# Fitting a helical minibinder to a tick CRAL-TRIO protein

A protein surface that mixes exposed hydrocarbon with charged groups poses a double problem. A binder has to cover the greasy side chains closely enough to exclude water, while leaving each nearby charge either solvated or paired. The target here, a CRAL-TRIO domain-containing protein from hard ticks (Ixodidae), presents such a surface, with leucine, isoleucine and aromatic rings lying among acidic and basic residues.

Target sequence: MNGREETHESGFLRSGAWNPAEVNFAELQRGSLLCLEHMAGNPASQTLGIVLLVDYAEFTADKVLYCNIGLIRRALEYIQDCMPMRMKAVHFVKQSYAFDIFFALIRPFIKAKLAGRFQFHGTNFEKLHEEISPKVLPEEYGGQGPPLDFEAFWRRLGEQEQEFAAGSRFGYAMGDHDDLPEEAETTKPEEDQDERTAL

Starting minibinder, 89 residues: MKKEKDKKKKEKMEKKIEKTMKILKEKIEEFKKNNPGDGSPLKIFQDRQKEIEEWFDYFKEEDEFDEEDWELFLDYVLMVIKFIEKKEQ

Computed backbone of the complex, before any changes:
């Protein structure tokens, strides 16, 4: 389990580990949403809430170019309005100027309730440790816990995305993402001008 | 007076961003001419341009988009331009 065993479900994400040449943004986001849905399906998470730690180390400016902001907007709407979960906190660590640019672009789509759950730590983890025990955090976040199995996480994410992407490839046509908003698995493979503009 | 001063600063920043967006459009057209056909980079640049134009129109109406947000938005437009110039090398 990638999360922690305690009073809430914890999730960990390394945004800088994403390689756009190997996993495009749509695949990355679909896999991330599947992970969130899996966590949200846990009855303990529905009662106690979910805590996320998002690491922006190595999230470079060029990766911002490969982000599909329209897909981010739709994901944020889904998380905030439709997903049956209680987001207790989102902790951002090691954020750079590229993160600041990225965050400014998406901030208007984050409702006040969710925005109030955001905590930005940089490299000072004192407040982070008040909410996530150092006993279960890896050394890179000032903890004594075991290393995260990052390779297993990305492999699992890629496998889940390939299953959805394979289905999408057989059902996709260029520019028809808006035709199938309820069938998220078949939404746009890479680009839809209307979807990117119509947010 | 303070409200008028903030409005004047906002208008100045908006004009600066409009000029930069015009440069972006010119850079994309130059890239298209120099790389005829279907390059994957061109598609990305055109998508970013479309998003920038739509967001600029949206953000002009957004009261909560403060001076720092506008500076970051300008830096984003400049970042796209710099990336195009890099690909031209």
């Amino acid at each position: 389990m990638n999360g922690r065993e305690e009073t809430h479900e914890s999730g960990f994400l390394r945004s800088g580990a994403w390689n756009p040449a190997e996993v495009n943004f749509a695949e990355l986001q679909r896999g991330s949403l599947l992970c969130l849905e899996h966590m949200a399906g846990n009855p303990a998470s529905q009662t106690l809430g979910i805590v996320l730690l998002v690491d922006y180390a190595e999230f470079t400016a060029d990766k911002v170019l490969y982000c599909n902001i329209g897909l981010i907007r739709r994901a944020l709407e889904y998380i905030q309005d439709c997903m049956p979960m209680r987001m207790k906190a989102v902790h951002f660590v090691k954020q750079s100027y590229a993160f600041d640019i990225f965050f400014a672009l998406i901030r208007p789509f984050i409702k006040a309730k969710l925005a109030g759950r955001f905590q930005f730590h940089g490299t000072n983890f004192e407040k982070l440790h008040e909410e996530i025990s150092p006993k279960v955090l890896p050394e890179e976040y000032g903890g004594q816990g075991p290393p995260l199995d990052f390779e297993a996480f990305w492999r699992r994410l890629g496998e889940q995305e390939q299953e959805f992407a394979a289905g999408s490839r057989f059902g996709y046509a260029m520019g028809d993402h808006d035709d199938l908003p309820e069938e998220a698995e078949t939404t746009k493979p890479e680009e839809d001008q209307d979807e990117r503009t119509a947010l | 007076m303070k409200k008028e001063k903030d409005k004047k600063k906002k208008e100045k920043m908006e004009k600066k961003i409009e000029k930069t967006m015009k440069i972006l459009k010119e850079k994309i057209e130059e890239f298209k001419k120099n790389n005829p056909g279907d390059g994957s980079p061109l598609k990305i640049f055109q998508d970013r341009q479309k998003e920038i134009e739509e967001w600029f129109d949206y953000f002009k109406e957004e009261d909560e988009f403060d001076e720092e947000d506008w500076e970051l938005f300008l830096d984003y437009v400049l970042m796209v331009i710099k990336f195009i110039e890099k690909k031209e090398q």

All structures and binding effects here are computed, and only experiments could confirm them.

The binder meets the target with its second and third helices. From helix 2, I44 and R48 reach target Y66 and L65, while W55 and F59 cover target I69, L105 and P108. Helix 3 lays L72, F73, Y76, M79, V80 and F83 across a patch that includes target V64, L65, I101 and L105. Each round makes its changes on the working design, the best predicted binder so far.

## Helix 2 and the edges of the hydrophobic patch

Round 1 tries E54R/W55Y/M79R, and predicted affinity falls. In the starting design, binder W55 rests on target I69 and L105, binder M79 sits against target A61, V64 and L65, and binder E54 has no lasting partner. The variant cannot be placed reliably, so its contacts are unknown. Putting a charged arginine among the nonpolar neighbours of position 79 is a plausible cost, though the smaller ring at 55 may also matter.

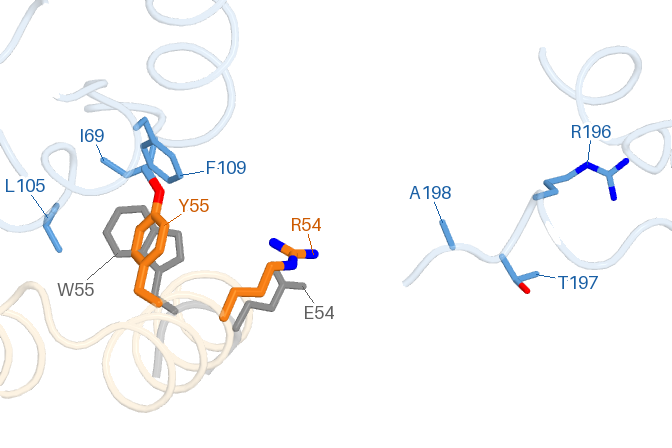
W55Y and E54R near target I69, L105 and F109, with old side chains gray, new ones orange and target residues blue. Throughout, dashed lines are the polar contacts of just the one model drawn; a bond that most other predictions lack is treated as absent in the text.

Round 2, E51M/W55L, gives a far poorer predicted binder. Binder E51 only grazes target I69, whereas W55 offers a broad ring to target I69 and L105. The pair removes both a charge and that ring, and no dependable model of the complex emerges to show which loss counts. The starting sequence remains the working design.

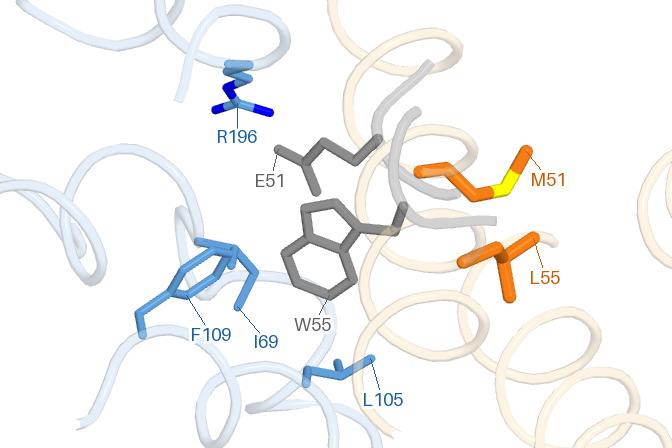
W55L and E51M overlaid on the earlier pose, beside target I69, L105, F109 and R196.

With F65L/F83K in round 3, predicted affinity rises sharply. Binder F83 lies against target L65; lysine keeps that contact and adds a salt bridge to target D62. Lysine suits such a boundary because its hydrocarbon stem can cover a leucine while its tip reaches an acid. In the binder's loop, F65 only brushes target A104, but the new leucine settles on target P108. The binder also shifts, and its W55 leaves target I69. Either change could drive the gain, and both enter the working design.

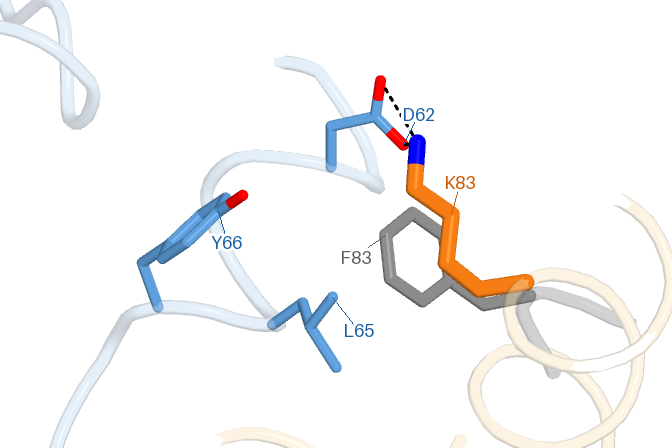
F83K with target D62, L65 and Y66.

Round 4 introduces I44V/F59I, and predicted affinity falls steeply. Binder I44 touches target L65 and Y66, but valine, one carbon shorter, holds neither. Binder F59 covers target P108 and F109, whereas isoleucine hardly reaches the proline. Binder W55 and Y58 pick up target F109, apparently without making up for the thinner packing at both ends of helix 2.

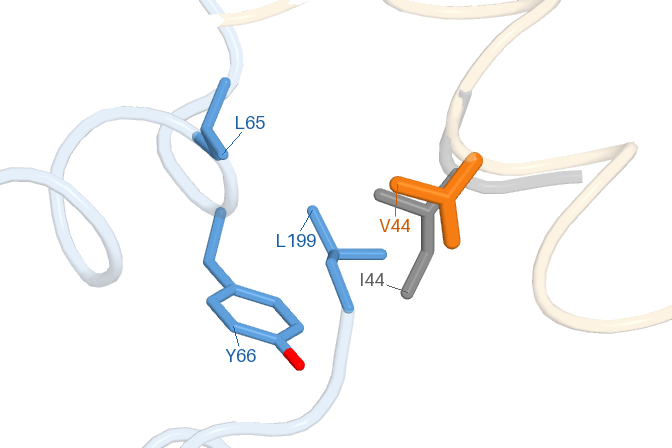
I44V with target L65, Y66 and L199.

## Helix 3 and its flanking contacts

The round 5 variant, E64Q/F73I/Y76G, is a much poorer predicted binder. In the working design, Y76 spans target V64, I101 and L105, F73 also meets target L105, and E64 only skims target R107. The variant has no trustworthy pose. Glycine is the leading suspect, since it both removes a central ring and tends to destabilize a helix.

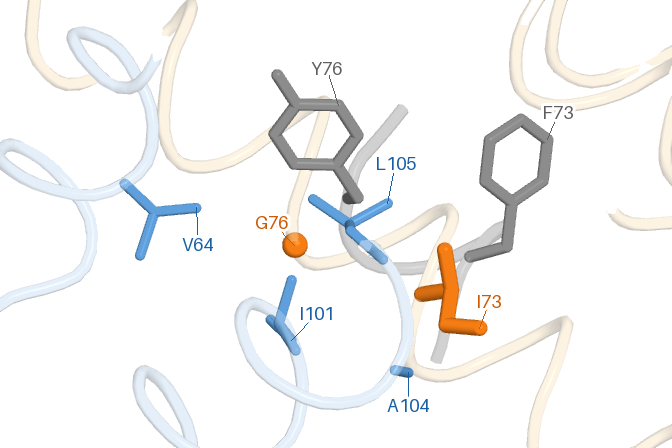
Y76G and F73I overlaid on the earlier pose, with target V64, I101, A104 and L105.

Round 6 makes K50M/D69Q/Y76K, and predicted affinity again falls a long way. Binder K50 has no regular contact, but D69 forms a salt bridge with target R107, which neutral glutamine cannot reproduce. Lysine at binder position 76 would bring a charge into the middle of the hydrophobic patch, a very different setting from the edge at position 83. Both explanations are inferences, as the new arrangement is uncertain.

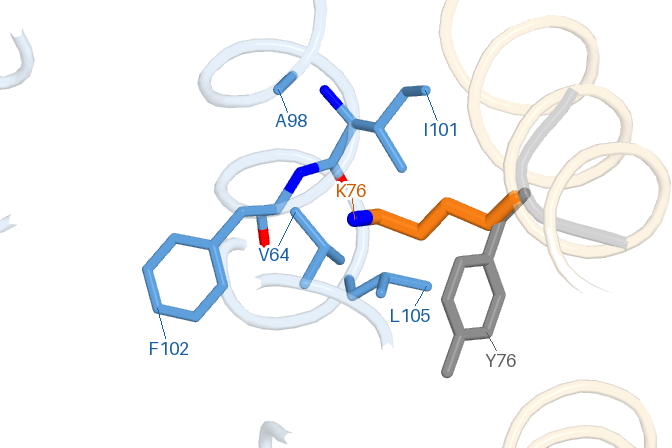
Y76K superimposed on the earlier pose, among target V64, A98, I101, F102 and L105.

In round 7, I44T/K83Q yields a far poorer predicted binder. Glutamine at binder position 83 still leans on target L65 but loses the salt bridge to target D62, and threonine at 44 lets go of target L65 and Y66. Binder F59 and V80 also lose target F109 and L65 respectively, although binder W55 gains target I69 and F109. The result fits a useful role for the lysine's charge, but the accompanying loss at 44 prevents a clean test.

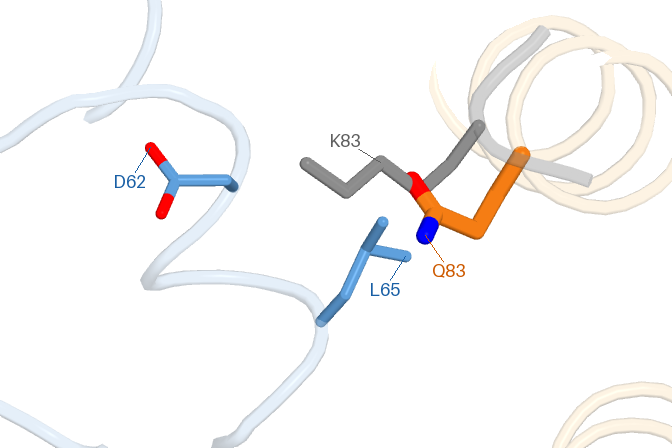
K83Q beside target D62 and L65.

Round 8 pairs a reversion with a small enlargement, L65F/V80I, and predicted affinity falls markedly. The binder's restored F65 still meets target P108, and its I80 still meets target L65. Elsewhere, binder W55 loses a hydrogen bond to the backbone of target L105 while gaining target I69, and binder F59 parts from target F109. The extra bulk may disturb neighbouring contacts even though the changed residues keep their partners.

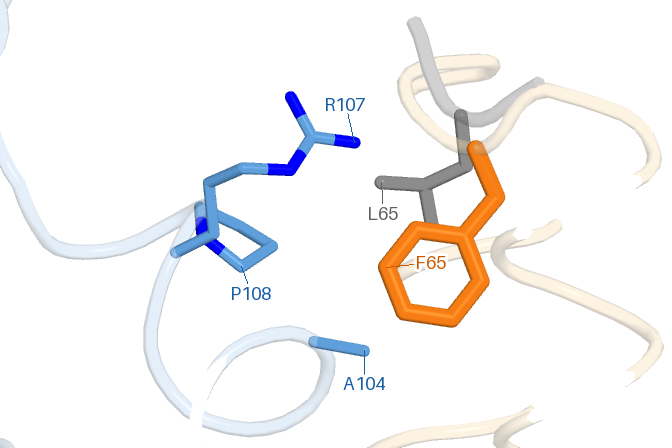
Binder L65F with target A104, R107 and P108.

## Around target L65

E51Q/M79L/I84V, in round 9, makes a much poorer predicted binder. Beforehand, binder E51 lightly touches target C67, N68 and I69, binder I84 has no stable contact, and binder M79 fits against target A61, V64 and L65. Branched leucine may fit less well than flexible methionine. With no reliable structure for the variant, however, the contacts do not explain so large an effect from such mild changes.

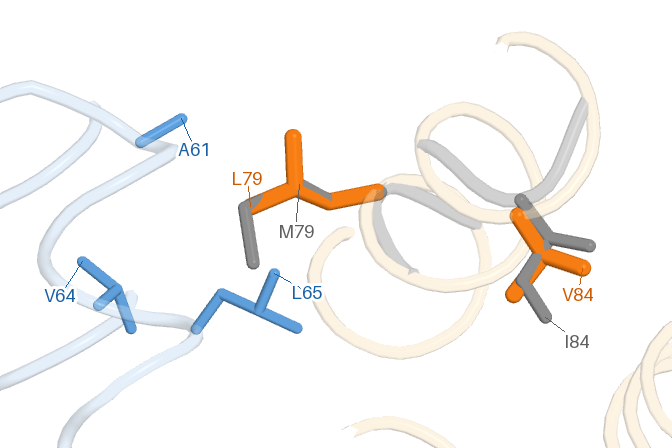
M79L and I84V overlaid on the earlier pose, with target A61, V64 and L65.

Round 10 tests R48K/E51A, and predicted affinity falls sharply. Binder R48 lies along target L65 and donates a hydrogen bond to its backbone. Lysine preserves the charge but lacks the reach and the flat, multiple-donor head of arginine, while alanine probably gives up the light contacts of binder E51. The variant's placement is unresolved, so either loss could contribute.

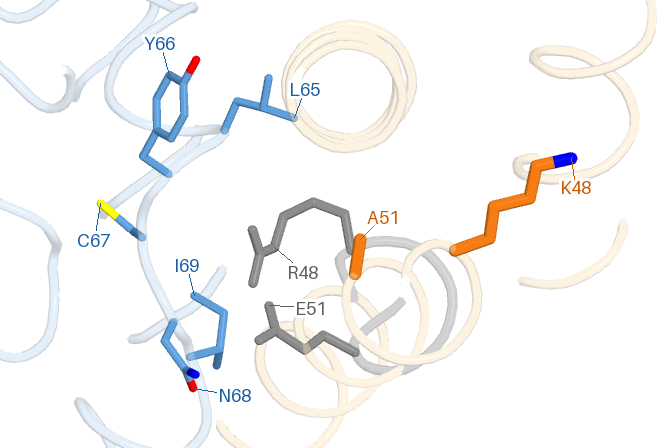
R48K and E51A set on the earlier pose, alongside target L65, Y66, C67, N68 and I69.

Round 11 brings E64D/L65F/M79G, a far poorer predicted binder. Glycine strips away the side chain that covers target A61, V64 and L65, and may loosen helix 3. The other changes alter the binder's loop where it approaches target R107 and P108. No convincing pose is found, and since L65F also features in round 8, the loss cannot be assigned to glycine alone.

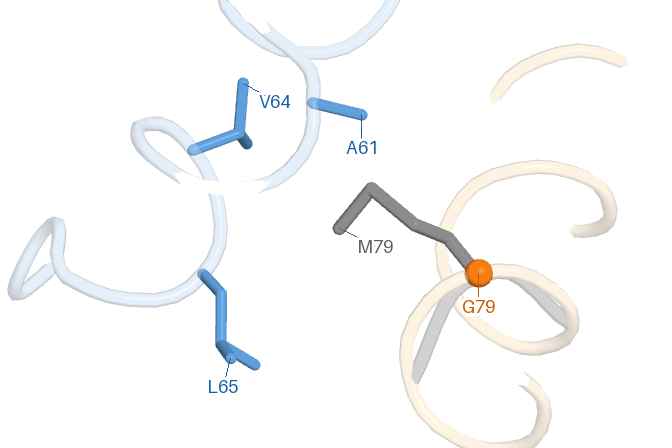
M79G superimposed on the earlier pose, with target A61, V64 and L65.

## The target helix from Y97 to F109

After D69Y/L72I in round 12, predicted affinity falls steeply. Binder L72 nestles among target Y97, D100, I101 and A104, and isoleucine, which branches nearer the backbone, may fill that space poorly. Tyrosine at binder position 69 removes the charge that pairs with target R107, as glutamine does in round 6. The new contacts are too uncertain to read.

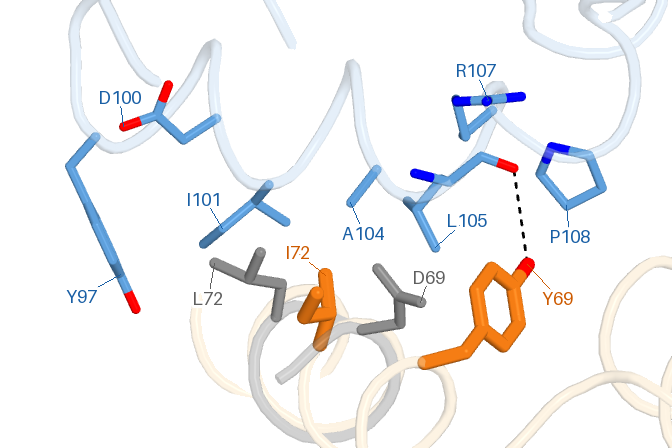
L72I and D69Y with target Y97, D100, I101, A104 and R107.

Round 13 combines I44V/F59Y/D75E and produces a poorer predicted binder. Binder Y59 keeps target P108 and forms hydrogen bonds to the backbone of target A104 and L105, but no longer covers target F109. Binder E75 stays against target Y97 without the hydrogen bond that aspartate makes, and binder V44 again loses its partners. As the pose shifts, binder W55 gains target I69 but loses its backbone hydrogen bond, and binder V80 leaves target L65. These losses seem to outweigh the new bonds.

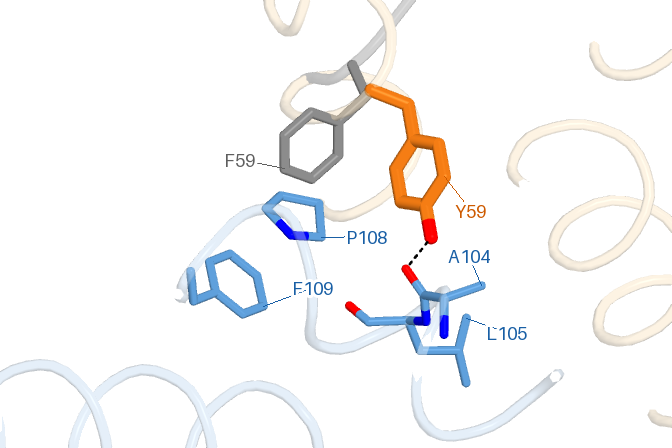
F59Y with target A104, L105, P108 and F109.

Round 14 installs F59W/D75F, and predicted affinity falls by a wide margin. Phenylalanine cannot make the hydrogen bond from binder D75 to target Y97, and tryptophan may be too bulky where binder F59 meets target P108 and F109. No dependable pose is available to check either idea, but added aromatic surface evidently does not guarantee a better prediction.

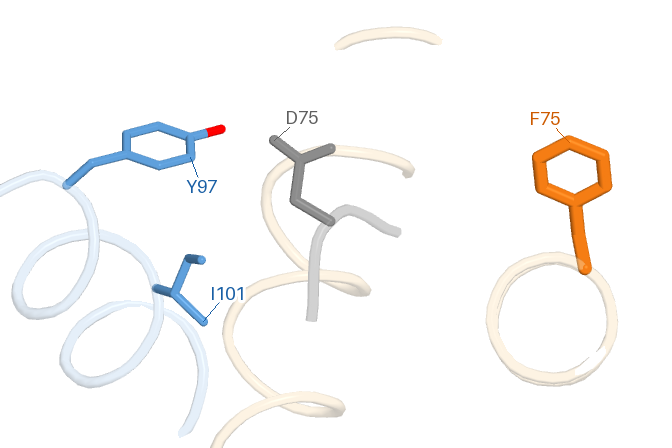
D75F overlaid on the earlier pose, next to target Y97 and I101.

## Helix 2 and the polar rim

With I44R/D47F/K50E, round 15 gives a much poorer predicted binder. Of these binder residues, only I44 has steady partners, target L65 and Y66, and arginine puts a long, charged chain in place of that compact hydrophobic contact. The changes at binder positions 47 and 50 could also affect the helix itself. The variant cannot be positioned with confidence, leaving the cause open.

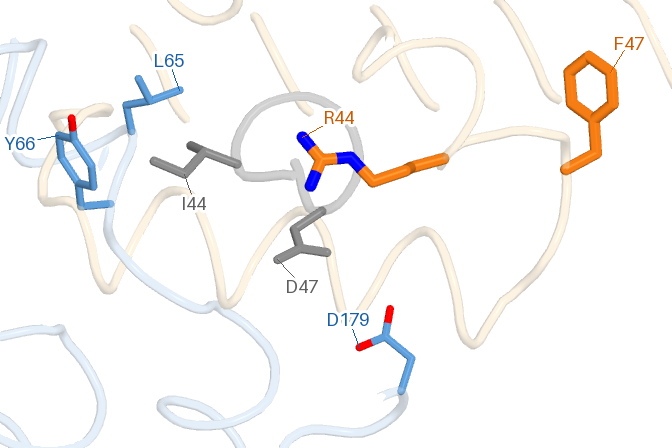
I44R and D47F set on the earlier pose, with target L65, Y66 and D179.

Round 16 tries E26K/F59Y/E68R, and predicted affinity rises. Binder E68 has no lasting contact, whereas arginine forms a salt bridge with target D100. Binder Y59 covers target P108 and F109 just as phenylalanine does, and position 26 in helix 1 has no steady partner before or after. Replacing an acid with a base near a target acid is the likeliest explanation, though it is not tested alone. All three changes join the working design.

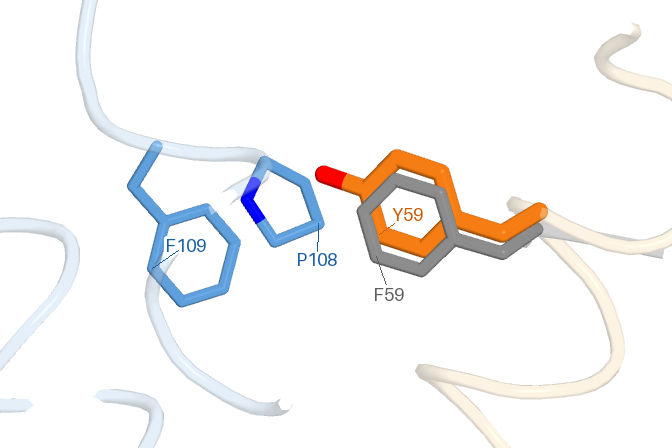
F59Y beside target P108 and F109.

Round 17 applies W55L/E62D, and the result is a better predicted binder. Leucine at binder position 55 gives up tryptophan's hydrogen bond to the backbone of target L105, but still lies against target L105 and P108 and adds F109. Binder D62 just reaches target P108, where glutamate has no steady contact.

The neighbours adjust too. Binder Y58 gains target F109, binder Y59 trades that ring for a hydrogen bond to the backbone of target A104, and binder L65 reaches target R107. Binder R48 and F73 lose their packing against target L65 and L105 respectively. A smaller residue at 55 may let this region settle differently. Both changes are kept, although W55L belongs to a large loss in round 2: its companion change and the surrounding sequence differ here, and either could account for the contrast.

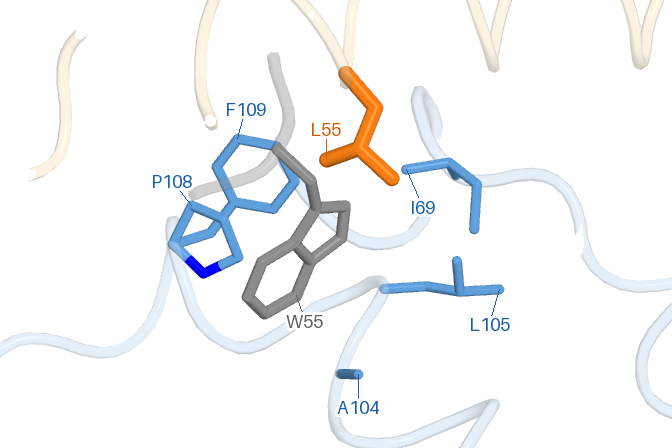
W55L with target I69, A104, L105, P108 and F109.

## What this surface asks of a binder

The best design overall carries E26K/W55L/F59Y/E62D/F65L/E68R/F83K and is a far better predicted binder than the start.

Final sequence: MKKEKDKKKKEKMEKKIEKTMKILKKKIEEFKKNNPGDGSPLKIFQDRQKEIEELFDYYKEDDELDERDWELFLDYVLMVIKKIEKKEQ

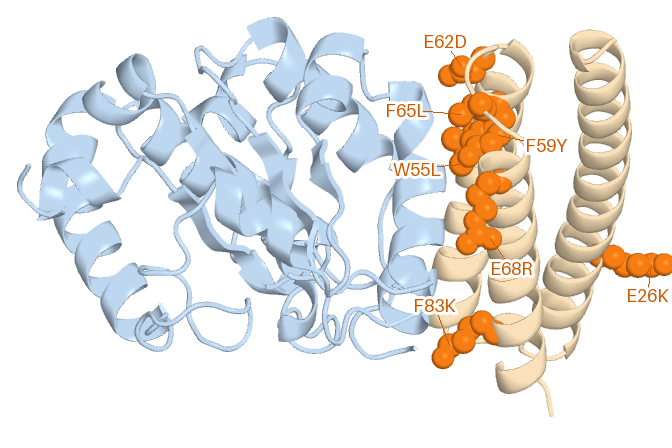
The whole final complex, with the target pale blue, the binder pale orange and side chains that differ from the start as orange spheres.

The final interface is modelled with confidence and also takes in the target's C-terminal tail. There, binder I44 meets target D194, E195 and L199, binder R48 pairs with target E195, and binder P41, F45 and K87 engage target A198 or L199. Because every round changes several residues, the preferences for individual positions remain inferences.

The predictions favor a hydrophobic ridge on binder helix 3, with L72, an aromatic Y76, a flexible M79 and a compact V80 over the patch around target V64, L65, I101 and L105. Beside it, binder L55, Y58, Y59 and L65 enclose target P108 and F109. Position 59 accommodates phenylalanine or tyrosine, and 55 can take leucine in the final setting. At the other end of helix 2, the favored designs keep isoleucine at 44 and an arginine at 48 that bonds to the backbone of target L65.

Around the rim, the predictions favor complementary polar groups: binder K83 for target D62, R68 for target D100 and a short D75 for target Y97. They also favor keeping binder D69, although its early salt bridge to target R107 is not among the final contacts. They argue against charge or glycine in the hydrophobic ridge, against shortening position 44, and against assuming that a chemically similar residue will fit the same space.